# A minibinder for isopentenyl-diphosphate Delta-isomerase

A tryptophan in the C-terminal loop marks this site on a bacterial isopentenyl-diphosphate Delta-isomerase, beside helices and strands bearing other nonpolar side chains. The binder has 64 residues and three helices. All structures and binding effects here are computed, and none has been measured.

Target sequence: MKTEFFPIVNEKGEIIGKESREKCHSGSFLLHPVVHLHVLNSNNEIYLQKRAKNKDVQPGKWDTSVGGHVDYGETIEEALKREAFEELGIQKFEPEFLYQYIYTSDVESELVYSYFTFYDGFISPSKDEISEGRFWKVEEIEQLMKKGIFTLNFEYEWKKWKEWNPNHK

Starting binder: DDSDDSSREAFLELIASMMYLAAGGNPELGERFAERLKRSAANLRGIRKEAREFRREIRRAAAQ

Each trial mutates the baseline, the best binder so far. Mutations come in groups, so explanations are inferences.

## The first helix

What do Ser7His, Arg8Thr, Phe11Lys and Tyr20Phe do? They are predicted to weaken binding greatly, and no reliable pose emerges. In the baseline, Ser7 hydrogen-bonds to target Glu139, while Arg8 and Tyr20 lie against target Asn44 and Trp164. Phe11 nestles among target Leu40, Asn44, Glu45 and Val138, where lysine may put a charge against nonpolar surface.

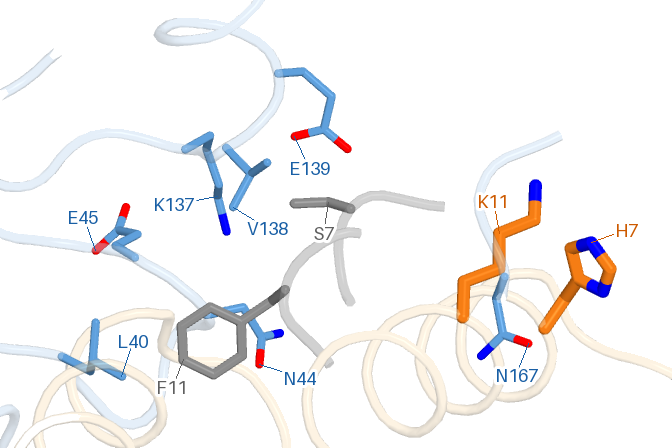
Phe11Lys and Ser7His overlaid on the earlier pose near target Leu40, Val138 and Glu139, with old side chains gray, new ones orange and target residues blue. In every panel, a dashed line is a polar contact in that particular model; some don't hold up in repeat predictions, and the text doesn't count them.

How does the binder fare with Phe11Tyr, Glu13Tyr and Ile15Tyr? Predicted binding is weaker, with an uncertain pose. Tyrosine adds a hydroxyl at 11, replaces Glu13's hydrogen bond to target Asn165, and may crowd the space Ile15 fills against target Leu40 and Phe118.

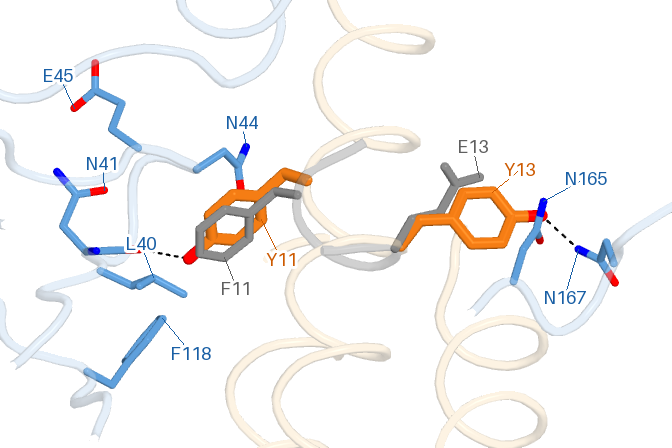
Phe11Tyr and Glu13Tyr with target Leu40, Asn44, Phe118 and Asn165.

## Around target Trp164 and Phe118

What follows from Pro27Asp, Glu31Arg and Leu44Pro? Predicted binding is much stronger, and this becomes the baseline. In helix 2, previously idle positions reach the target: Asp27 hydrogen-bonds to its Trp164, and Arg31 grazes its Trp164 and Lys169. In helix 3, Pro44 keeps leucine's contacts with target Ser42 and Phe118. Binder Arg52 gains a salt bridge to target Glu96, while Arg48 loses a backbone hydrogen bond. The new loop contacts plausibly contribute.

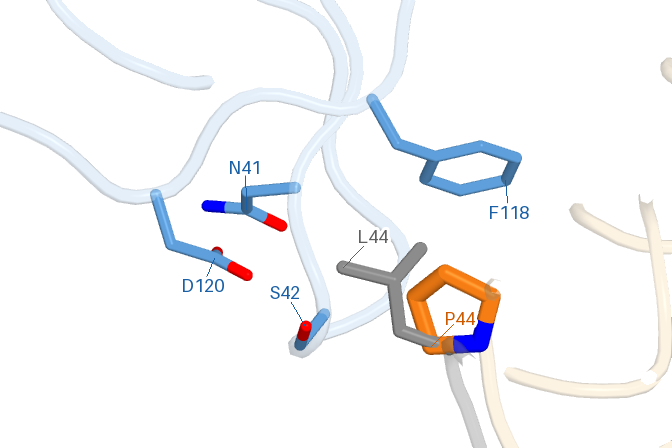
Leu44Pro beside target Ser42 and Phe118.

What about Ser17Gly with Phe33Leu? The pair is predicted to weaken binding. Ser17 rests on target Trp161 and hydrogen-bonds to the backbone there and at Trp164, whereas glycine only brushes them and tends to destabilize helices. Neither residue at binder position 33 has a lasting contact, making the lost serine the likelier cause.

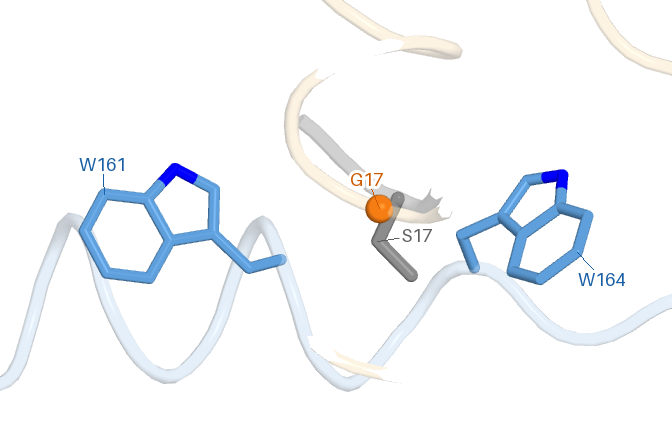
Ser17Gly beside target Trp161 and Trp164.

How do Ala10Val, Glu35Gln and Pro44Val compare? They are predicted to be tolerated, without advantage, so the baseline stays. Val10 still meets target Val138, Val44 still meets target Ser42 and Phe118, and binder position 35 stays off the interface. Proline seems unnecessary at 44, as does Arg52's salt bridge, which disappears.

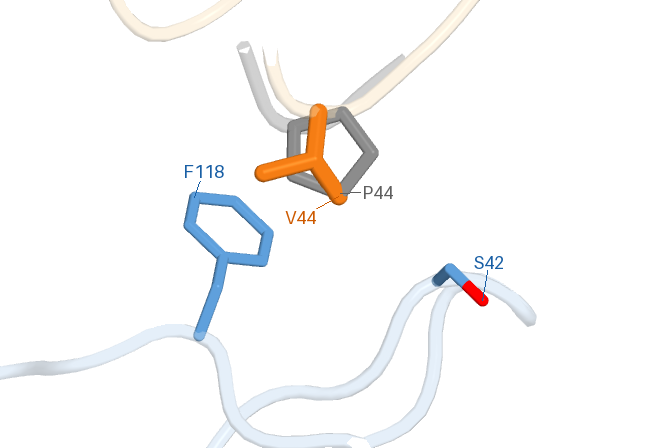
Pro44Val beside target Ser42 and Phe118.

## The patch around target Leu40

What happens with Phe11Leu, Ile15Phe, Ala16Arg and Ile47Leu? They are predicted to be severely damaging, and the binder cannot be placed reliably. The baseline's Phe11 now also reaches target Phe118, which Ile47 touches too, while Ile15 meets target Leu40. Reshaping all three may spoil the fit, and Arg16 adds bulk where alanine skims target Trp164.

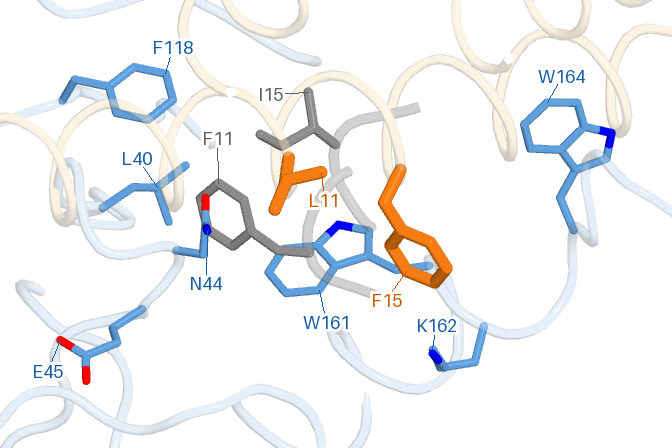
Phe11Leu and Ile15Phe overlaid on the earlier pose near target Leu40, Asn44 and Phe118.

And Phe11Leu with Arg31Glu and Arg48Tyr? Predicted binding is far weaker. Leu11 keeps target Leu40 and Asn44 but misses Glu45, Phe118 and Val138, suggesting it underfills the space. Glu31 loses arginine's light contact with the target loop. Tyr48 still lies on target Phe118 but cannot replace Arg48's salt bridge to target Glu94.

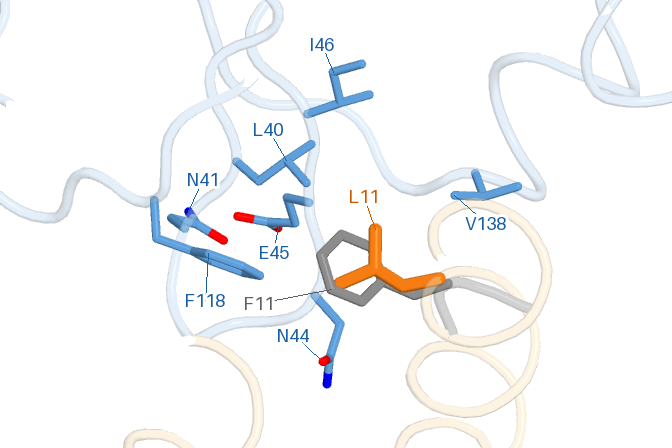
Phe11Leu among target Leu40, Asn44, Glu45, Phe118 and Val138.

## The target's C-terminal loop and strands

What is the effect of Gly30Thr and Ala34Leu? They are predicted to strengthen binding and join the baseline. Thr30 presses against target Trp164, which glycine scarcely reached, and Leu34 adds that ring to alanine's contact with target Pro166. Binder Ala16 also settles against it. Covering more of this nonpolar surface probably outweighs losses elsewhere, including Ser17's hydrogen bond to the target's Trp164 backbone.

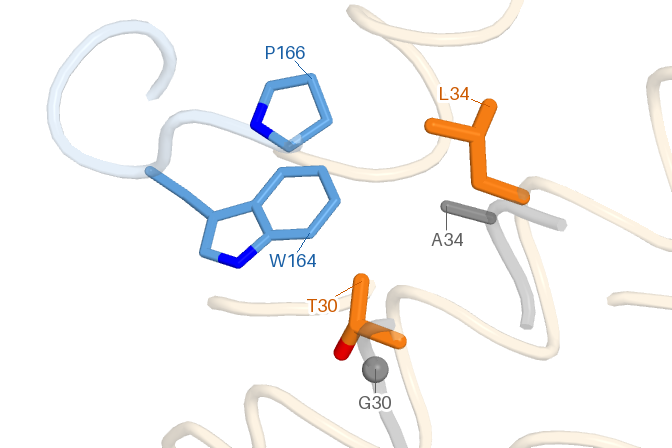
Gly30Thr and Ala34Leu beside target Trp164 and Pro166.

Where do Arg31Val, Leu34Val and Arg48Lys lead? They are predicted to weaken binding sharply. Val31 forfeits arginine's hydrogen bond to the backbone of target His168, and the shorter Val34 loses target Trp164 and Pro166. Lys48 preserves the salt bridge to target Glu94 but shifts from Phe118 to Glu96. Lost reach in helix 2 is a likely cost.

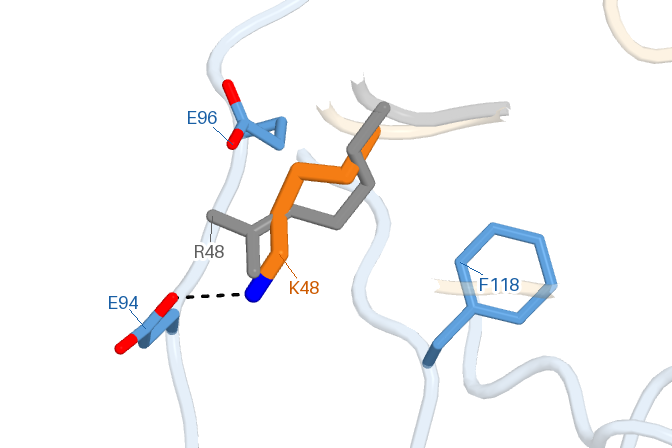
Arg48Lys with target Glu94, Glu96 and Phe118.

What do Glu13Asp, Ile15Arg, Leu34His and Arg52Gln bring? Predicted binding is much weaker, with no dependable pose. Arg15 puts a charge where isoleucine meets target Leu40, and His34 is more polar than the leucine covering target Trp164 and Pro166. Asp13 shortens another side chain touching that proline. Arg52 has no steady contact to lose.

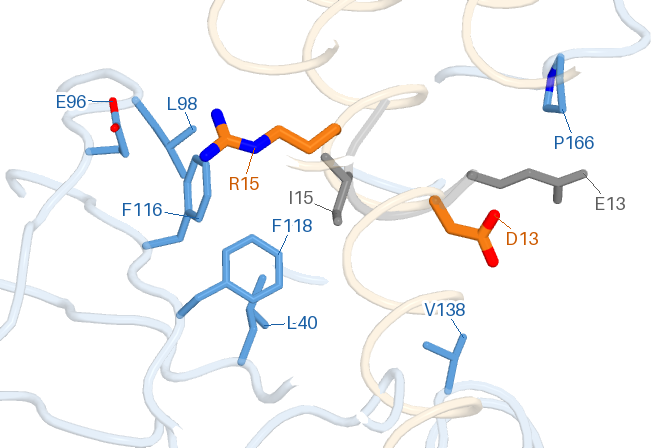
Glu13Asp and Ile15Arg overlaid on the earlier pose near target Leu40, Phe118 and Pro166.

How about Arg8Asn, Ala16Val, Ile47Tyr and Arg48Val? The set is predicted to be highly damaging. Asn8 gains a hydrogen bond to target Asn44, but Val16 loses target Trp164 and Tyr47 loses target Phe118. Val48 keeps that ring while giving up the salt bridge to target Glu94. One new hydrogen bond apparently cannot offset these losses.

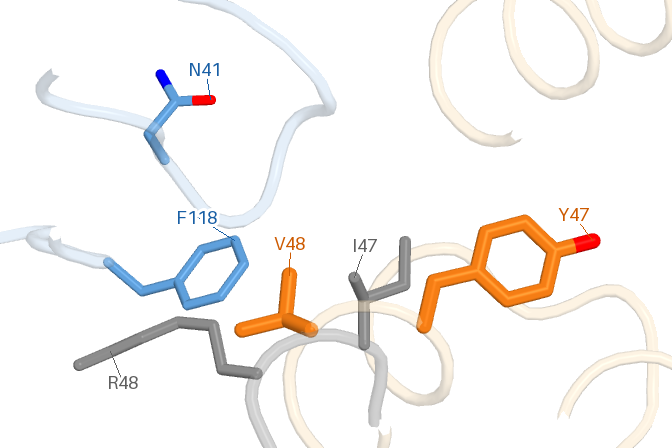
Arg48Val and Ile47Tyr near target Asn41 and Phe118, with the old binder overlaid on the new pose.

What results from Arg8Tyr, Leu21Phe, Ile47Ser and Arg55Lys? Predicted binding is far weaker, although much looks unchanged. Tyr8 keeps target Asn44, Ser47 keeps target Phe118, and Phe21 keeps target Tyr99, Lys160 and Trp161. Lys55 trades a hydrogen bond to the target's Phe97 backbone for a salt bridge to its Glu96. Packing shifts around binder Phe11, Leu14 and Ile15, but the contacts do not explain so large a drop.

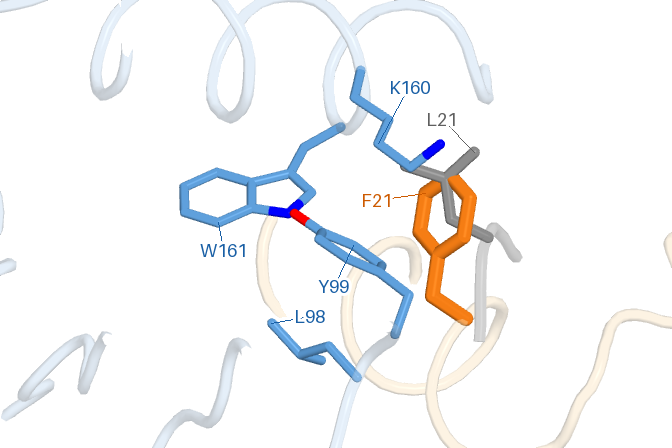
Leu21Phe among target Leu98, Tyr99, Lys160 and Trp161.

## Along the length of the first helix

What do Ser7Tyr, Ile15Glu and Met19Phe do? They are predicted to weaken binding greatly, leaving the pose unresolved. Tyr7 is much bulkier than the serine bonded to target Glu139, and Glu15 brings a charge to target Leu40. Phe19 replaces a methionine that only grazes target Leu98 and Phe116. Any of these could contribute.

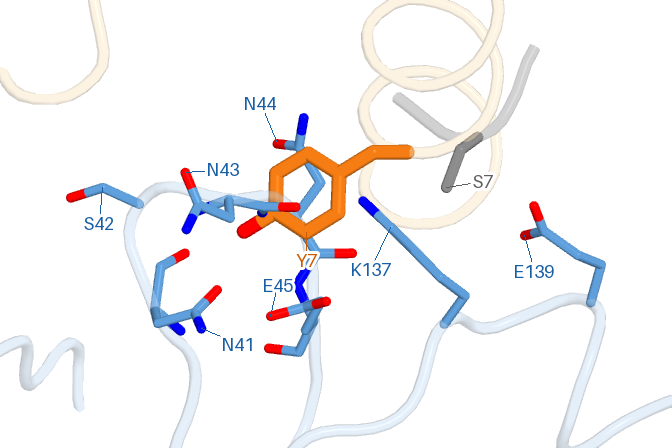
Ser7Tyr overlaid on the earlier pose near target Asn44, Lys137 and Glu139.

What comes of Asp5Glu, Ala22Trp, Ala42Ser and Ile58Val? They are predicted to be advantageous, and all enter the baseline. Trp22 extends alanine's contact with target Leu98 to Phe97, while the other mutated positions make no steady contact before or after. Binder Arg31 gains a hydrogen bond to the backbone of target Asn165. Either gain might help, but neither is isolated.

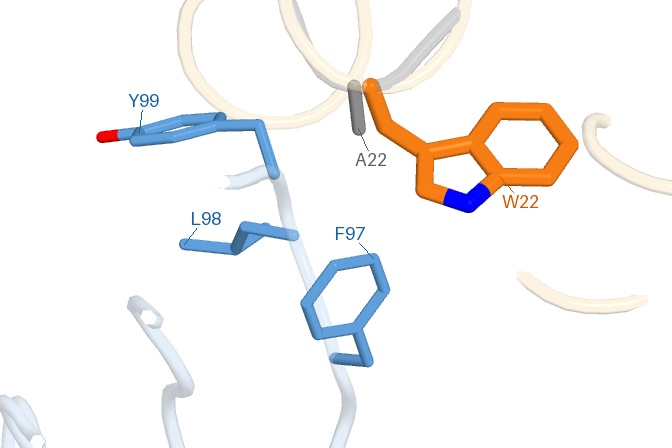
Ala22Trp beside target Phe97, Leu98 and Tyr99.

What happens with Asp2Pro and Trp22Ala? Predicted binding is essentially unchanged, and the baseline stays. Binder position 2 remains off the interface, and Ala22 keeps target Leu98 but loses Phe97. Arg31's bond to target Asn165 also goes, while Arg52's salt bridge to target Glu96 returns. This cautions against crediting the previous gain to tryptophan alone.

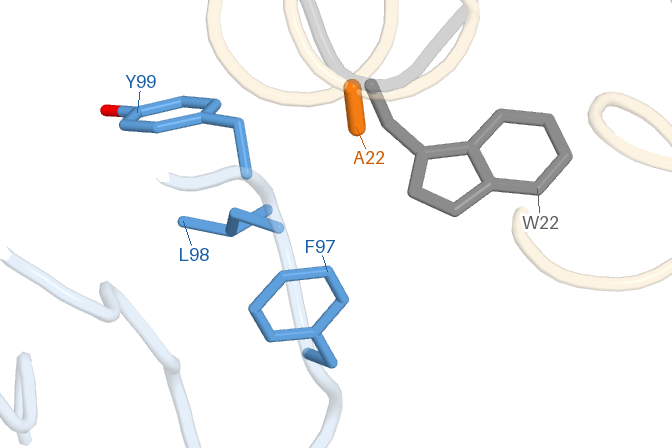
Trp22Ala beside target Phe97, Leu98 and Tyr99.

How do Phe11Tyr, Tyr20Glu and Trp22Phe fare? They are predicted to be very damaging, and no trustworthy pose results. Tyr11 adds a hydroxyl among phenylalanine's close neighbours, and Glu20 replaces a ring on target Trp164 with a charge. Phe22 shrinks the side chain on target Phe97 and Leu98, a less likely cause since alanine is tolerated there.

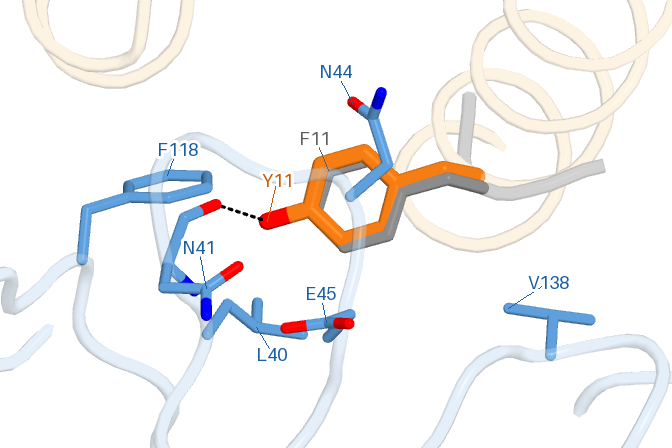
Phe11Tyr among target Leu40, Asn44, Glu45, Phe118 and Val138.

## What this target wants

The best design carries Asp5Glu, Ala22Trp, Pro27Asp, Gly30Thr, Glu31Arg, Ala34Leu, Ala42Ser, Leu44Pro and Ile58Val. Its modelled interface is confident, and its predicted binding is much stronger than the starting binder's.

Final binder: DDSDESSREAFLELIASMMYLWAGGNDELTRRFLERLKRSASNPRGIRKEAREFRREVRRAAAQ

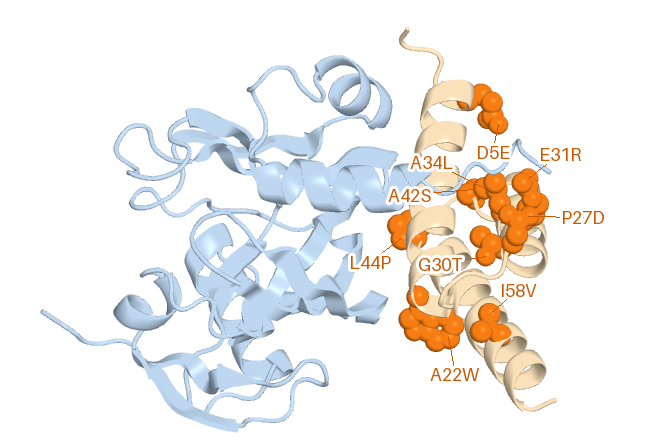
The final complex, with the target pale blue, the binder pale orange and side chains that differ from the start as orange spheres.

The predictions favor a largely nonpolar face on binder helix 1, with Phe11 and Ile15 at target Leu40, and Leu14, Met18 and Leu21 around target Trp161. Small polar Ser7 and Ser17 supply hydrogen bonds to target Glu139 and the Trp161 backbone.

They also favor surrounding target Trp164 with the binder's Ala16, Tyr20, Thr30 and Leu34, with Asp27 accepting a hydrogen bond and a long Arg31 reaching the loop backbone. In helix 3, Ile47 and Arg48 cover target Phe118, and Arg55 engages target Glu96 and Phe97. Binder position 22 accepts alanine or tryptophan, and 44 accepts proline or valine.

The predictions argue against replacing Phe11, putting charges or rings at 15, using glycine at 17, or shortening 31 and 34, though each of these changes comes only in combination with others.